# A minibinder interface on pyridoxamine 5-phosphate oxidase

The surface of pyridoxamine 5-phosphate oxidase covered by this binder was a patchwork of strands, loops and short stretches of helix. It presented aromatic rings, small nonpolar residues, and several polar or positively charged side chains.

Target sequence: MVALTQDMQELFKGTKYFALATASKDGDPNVVPIGMAILMDPETIWIGNQFFHQTLANVKENPRISLLVWTAGVPGCLKLKGDVTVVEKGPDYEKMYQMVKERKPALECKGLLIMKIANVFDCRSGAEAGKRLL

The starting design was a helical minibinder of 68 residues: SNYYAKFDEMRKEEAAASARMLKYAFEHSDDYKDQRNSPWLTEAVKKAMSLVKNGQPKEAVKVLWQYV

Structure prediction before any mutation:
Amino acid sequence: MVALTQDMQELFKGTKYFALATASKDGDPNVVPIGMAILMDPETIWIGNQFFHQTLANVKENPRISLLVWTAGVPGCLKLKGDVTVVEKGPDYEKMYQMVKERKPALECKGLLIMKIANVFDCRSGAEAGKRLL
Amino acid sequence: SNYYAKFDEMRKEEAAASARMLKYAFEHSDDYKDQRNSPWLTEAVKKAMSLVKNGQPKEAVKVLWQYV
């Protein structure tokens, strides 16, 4: 697995919402905006499941995801690829539940996706577009 | 003299596009289907679209961000 550089971590922490892409085992794609993606360490992202239906079905049969770290008006853009583990009980889920409650009290965390980062790509426009960074 | 004003206008256009895309996801995405007709999300979307119409698209995104 790979670890985000300090600059990549700063971009992640400054991003308020993300696009999460998943696919069924047959490759049928799904993309959804999410706001609860937390960098737990340089290799690990926690994603809260507050509303997932197709996304949850996809990751249970195909754990590979793509996460777009980009917000309109912010200059940086990264595409992260990795695998998730679905966690719906236990201490990690309980910790994520409390983090969601604190940050967005109108939402209820129903589960946790633990993403291990496998690859990092630049997705800004220009000569570096789509370049694999790690 | 209008250099910074041009960048601010571009950011407003991007924010307006983001607010409209979030509205579309709330209304059509399978992952948001349980919340689609809830009073709190319906009111948030209505407020955000009013903010876009009134030239405050950055505030519209802030309203919708609470629900993603």

All structures and changes in binding described here were computed from modelled complexes, and none was measured. Each mutant was built on the current lead, the best design up to that point, and compared with it. Mutations always refer to the binder, and target residues are identified as such.

## The binder's chain ends and the target's lysines

R11P was predicted to be advantageous. The starting design could not be placed reliably on the target, whereas the mutant settled with P11, in a binder loop, against target G73. Proline restricts the backbone and may have steadied this loop, while a glycine leaves room for its ring to approach. This mutant became the current lead.

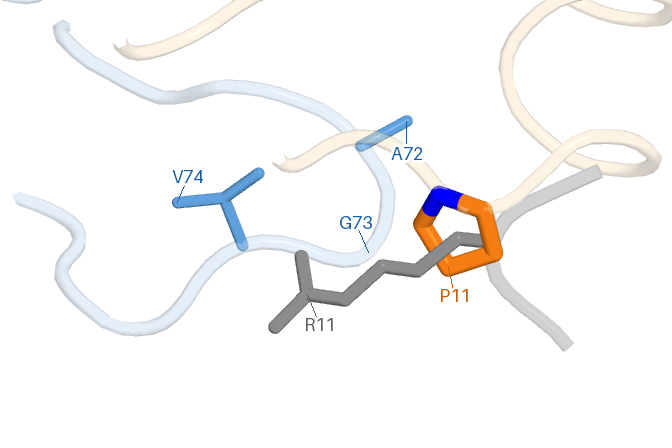
R11P beside target A72, G73 and V74, with the old side chain in gray, the new one in orange and target residues in blue. These views use one predicted model apiece and draw its polar contacts as dashes; some don't hold up in repeat predictions, and the text doesn't count them.

Y4F+K6M+W65M was also computed to be advantageous, and all three mutations were carried forward. In the binder's first helix, position 4 moved from target K16 to K104, while M6 kept the contact with target G14 and added packing and a backbone hydrogen bond to K16. In the last helix, M65 lay against target Y17, giving up the tryptophan's side-chain contacts with target K16 and K104 but retaining a backbone hydrogen bond to K104. No single mutation could be credited.

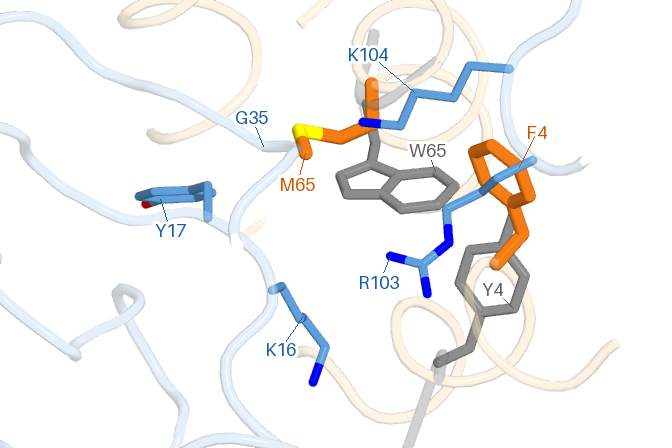
W65M and Y4F among target K16, Y17, G35, R103 and K104.

The reversion F4Y was predicted to be advantageous and joined the current lead. F4 had rested on target K104, whereas Y4 hydrogen-bonded to the backbone of target R103. Tyrosine differs only by a hydroxyl, so that bond probably explained the gain, even though binder Y3 also lost touch with target K104.

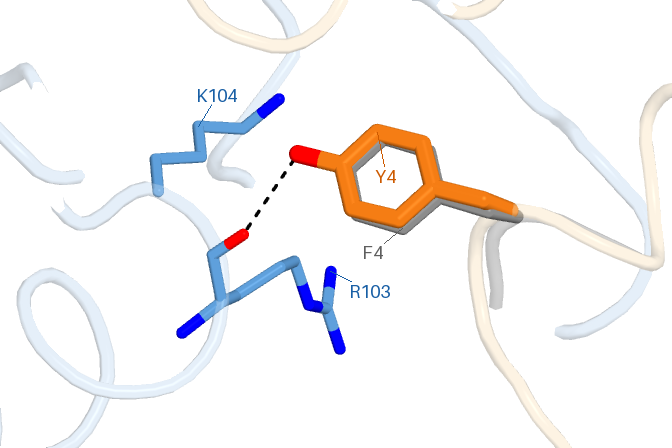
F4Y next to target R103 and K104.

## The binder's central loop and second helix

For D31R+Y67F, the predicted effect was severely damaging. Binder D31 had hydrogen-bonded to target N30 and T55 and to the backbone of H53, Q54 and T55, while nestling against V32, F52 and T55. Binder Y67 had touched target A106. The mutant had no dependable placement. Arginine seemed ill suited to a pocket that held a small carboxylate, although Y67F could have contributed.

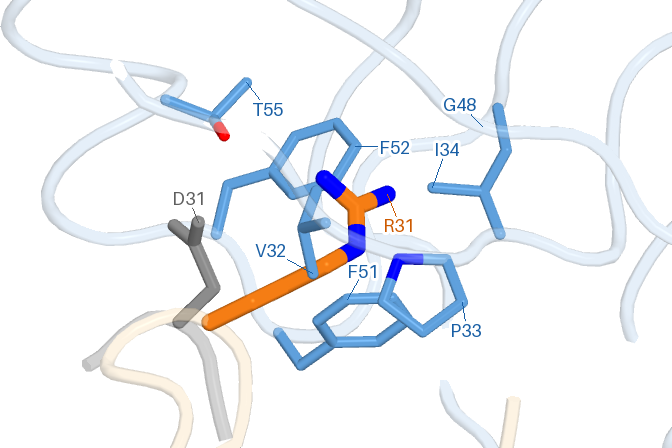
D31R laid onto the earlier design's pose, near target V32, F51, F52 and T55.

On its own, D31M was predicted to be severely damaging too. No convincing complex remained, so changing this one loop position was enough to unsettle the model. Methionine can fill space, but it cannot reproduce the hydrogen bonds that aspartate made around target H53 to T55.

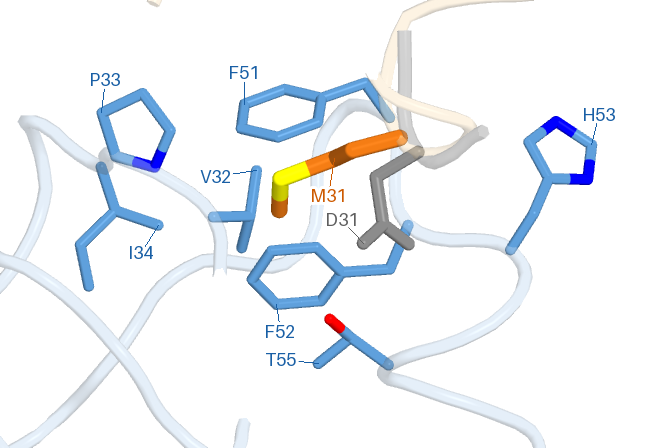
D31M superimposed on the earlier design's pose, with target V32, F52, H53 and T55.

S18D+Y32F+Q66E came out as strongly damaging in the prediction. D18 kept the serine's hydrogen bond and packing with target Y17, and position 66 still only grazed the target. F32 stayed against target V32 and F51 and added P33, but lost the tyrosine's hydrogen bond to the P33 backbone. That loss was a plausible cause, though it was not isolated, and binder E14 also slipped away from target G73.

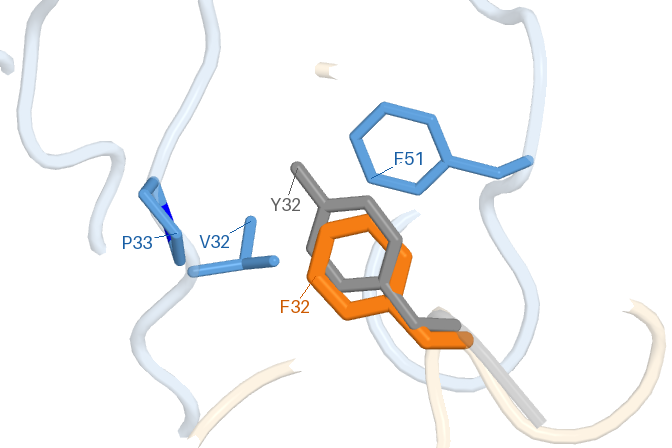
Y32F beside target V32, P33 and F51.

The combination M6D+Y32F+D34T was expected to be highly damaging. D6 merely brushed target K16, where methionine had supplied packing and a backbone hydrogen bond, and it no longer reached target G14. F32 again lacked the bond to target P33, and T34 kept a hydrogen bond to target H53 without the aspartate's packing. Any of these losses could have mattered.

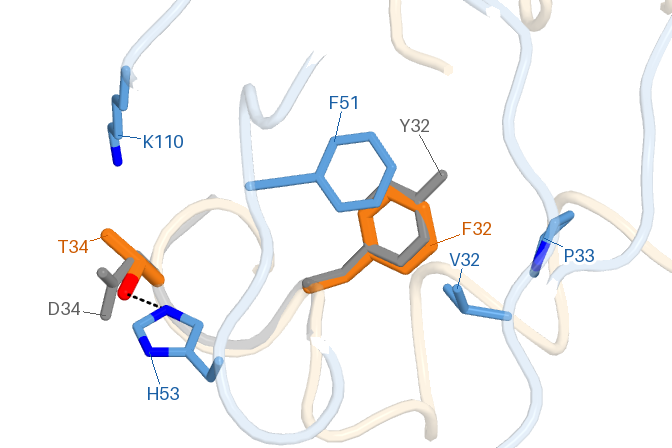
Y32F and D34T with target V32, P33, F51 and H53.

In the second helix, E14I was predicted to be severely damaging. Glutamate had lain against target A72 and G73, and with isoleucine the binder no longer docked with any certainty. A shorter, branched, nonpolar side chain may have lacked the reach or polarity suited to this target loop.

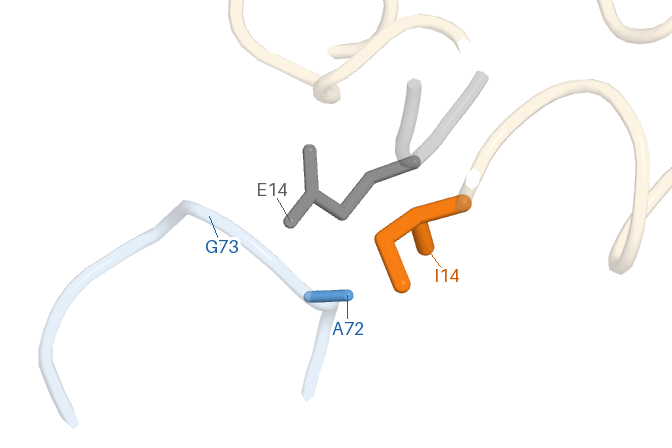
E14I facing target A72 and G73.

D31E was computed to be severely damaging as well. It preserved the charge and added just one methylene group, yet left no reliable binding arrangement. The hydrogen bonds to target N30 and H53 to T55 apparently required the carboxylate to sit at aspartate's distance from the backbone.

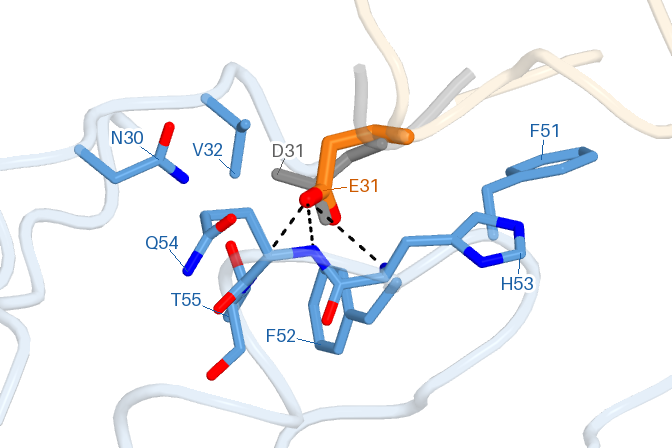
D31E among target N30, F52, H53, Q54 and T55.

Further along the central loop, Q35E was predicted to be damaging. Both side chains touched target F51, and binder Y3 and W40 even gained contacts, so the contacts did not explain the decline. One possibility was that a charged group paid more than an amide for shedding water beside an aromatic ring.

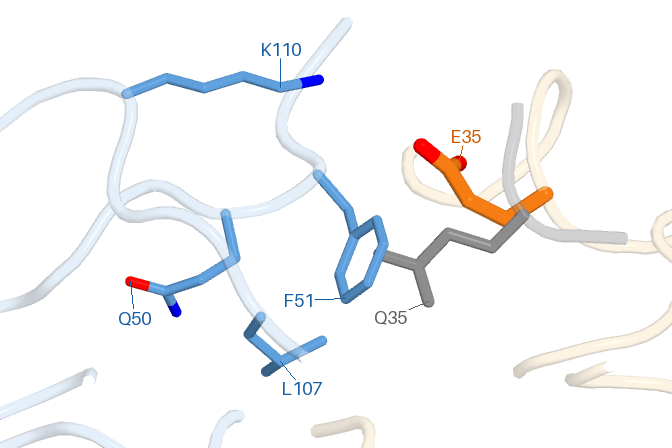
Q35E near target Q50, F51, L107 and K110.

The model rated E14Q as strongly damaging. Glutamine still met target A72 but lost G73. The first helix also loosened, with binder Y3 and Y4 losing their contacts with target R103, and binder M6 its packing against target K16. Because glutamine is nearly the same shape as glutamate, the negative charge probably mattered, although no salt bridge was seen here.

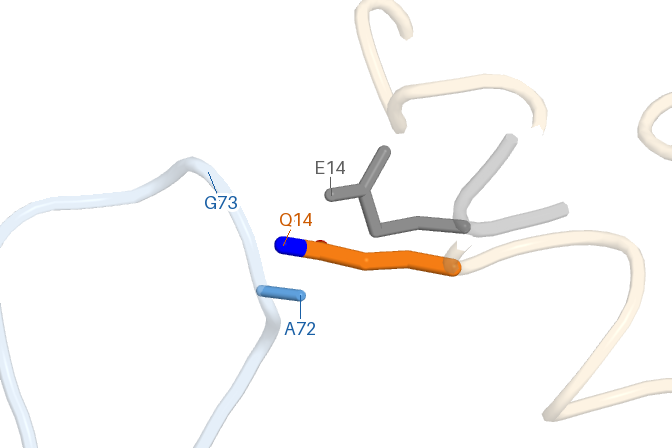
E14Q alongside target A72 and G73.

F7M+E14D+L22F was likewise predicted to be strongly damaging. M7 still touched target K16, D14 still met target A72 and G73, and F22 added target Y17 to the existing contact with P33. However, the same first-helix contacts disappeared as with E14Q. The shorter acid might have been responsible, but so might either accompanying mutation.

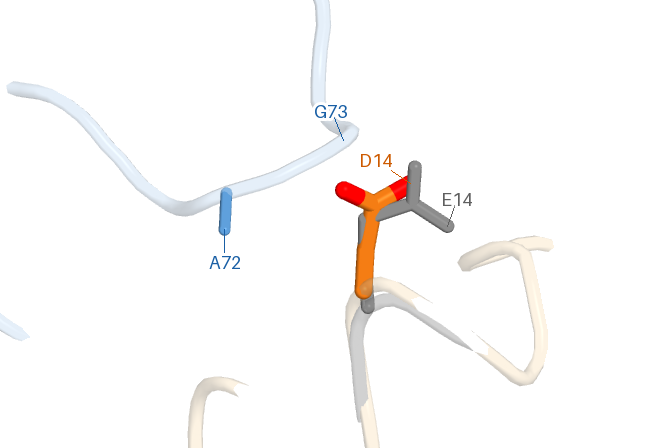
E14D opposite target A72 and G73.

## Around target K16, Y17 and F51

M65L had a damaging predicted effect. Leucine retained the packing against target Y17 and the backbone hydrogen bond to K104, and also reached K16. Once again, though, binder Y3 and Y4 let go of target R103, and binder M6 stopped packing against target K16. The branched side chain may have nudged the first helix out of position.

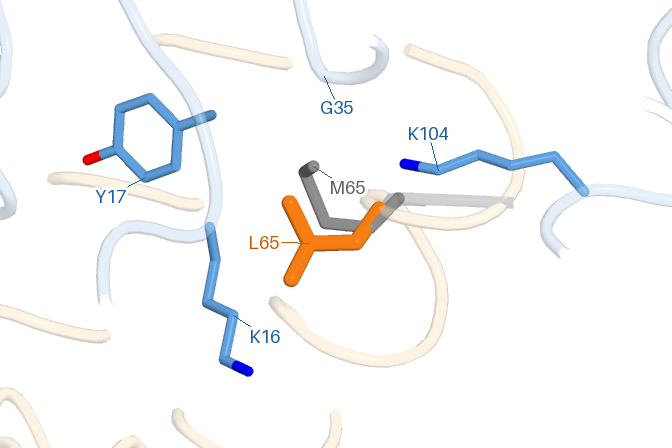
M65L surrounded by target K16, Y17, G35 and K104.

E9D+Q35F was predicted to be advantageous and became the current lead. E9 had made no consistent contact, whereas D9 formed a salt bridge with target K16. F35 kept the contact with target F51 and extended to L107, a nonpolar pair well suited to a phenyl ring. Binder Y32 also gained packing against target P33. Both mutations made chemical sense, but their contributions could not be separated.

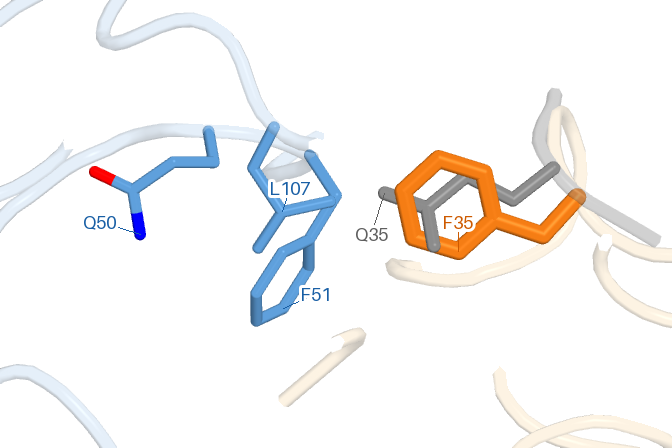
Q35F beside target Q50, F51 and L107.

With D9S+D31S, the computed result was severely damaging. The binder lost its well-defined placement, having given up both the charge that paired with target K16 and the carboxylate held by target H53 to T55. The earlier single mutants at position 31 made D31S the likelier cause, though D9S was never tested alone.

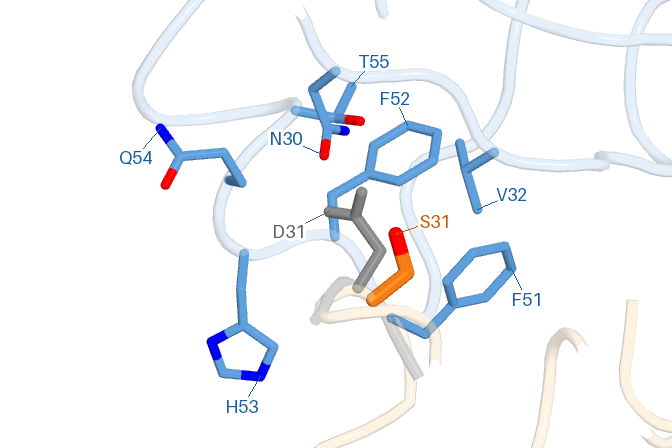
D31S laid onto the earlier design's pose, among target N30, H53, Q54 and T55.

Y32R+D34S was predicted to be highly damaging. Y32 had rested against target V32, P33 and F51 and bonded to the P33 backbone, while D34 had both touched and hydrogen-bonded to target H53. No trustworthy complex emerged for the mutant. Arginine was probably a poor substitute for a ring on this nonpolar patch, and serine may have been too short.

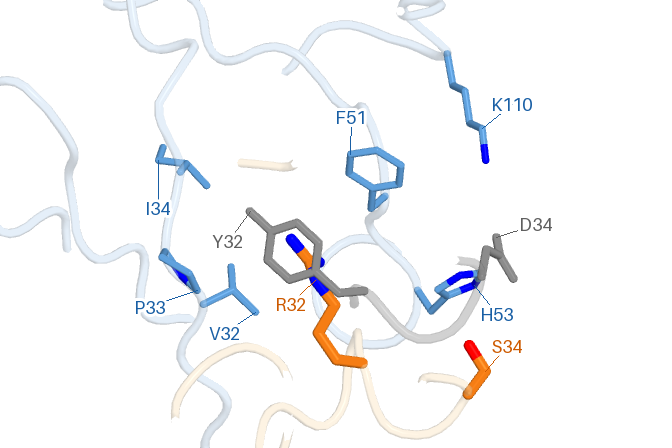
Y32R and D34S near target V32, P33, F51 and H53.

M65Y was predicted to be tolerated, with essentially no change, and the current lead kept its methionine. Tyrosine gave up target Y17 to lie against K16, G35 and K104 and hydrogen-bond to the backbones of K16 and G35. The backbone bond to target K104 survived, but binder D9 lost its salt bridge with target K16, so gains and losses may have cancelled.

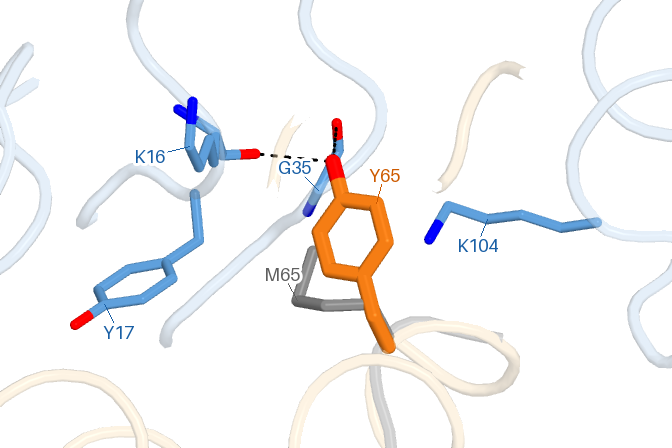
M65Y with target K16, Y17, G35 and K104.

## The interface as a whole

The best design was the one produced by E9D+Q35F. It differed from the start by K6M+E9D+R11P+Q35F+W65M and was predicted to bind far better.

Final sequence: SNYYAMFDDMPKEEAAASARMLKYAFEHSDDYKDFRNSPWLTEAVKKAMSLVKNGQPKEAVKVLMQYV

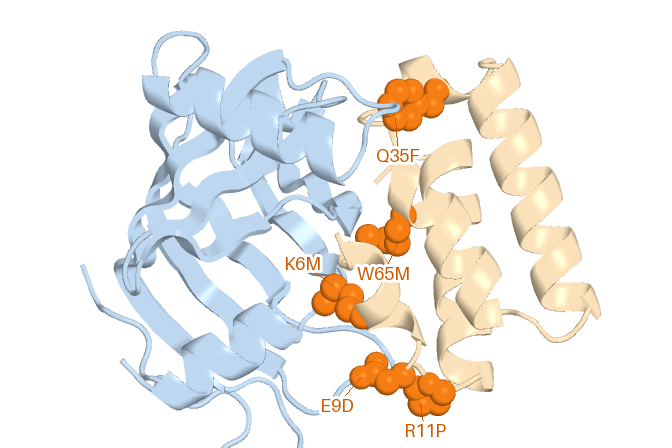
The whole final complex, with the target in pale blue, the binder in pale orange and side chains that differ from the start as orange spheres.

Above all, the predictions favored aspartate at binder position 31, hydrogen-bonded to target N30 and H53 to T55, and glutamate at position 14, against target A72 and G73. Even conservative replacements, D31E and E14Q, carried large predicted costs. Tyrosine appeared preferable at position 32, offering a ring for target V32 and F51 and a hydroxyl for the P33 backbone, although it was only ever changed alongside other residues.

Around these anchors, the predictions favored proline at binder position 11, beside target G73, and tyrosine at position 4, reaching the backbone of target R103. Support for M6 and D9 near target K16, and for F35 against target F51 and L107, came only from combined mutations. Position 65 accommodated methionine or tyrosine.

The models argued against leucine at position 65, glutamate at position 35, and changing either acid at positions 14 and 31. They also favored judging a mutation across the entire interface, since a new contact in one place sometimes came with a looser hold on target K16 and R103.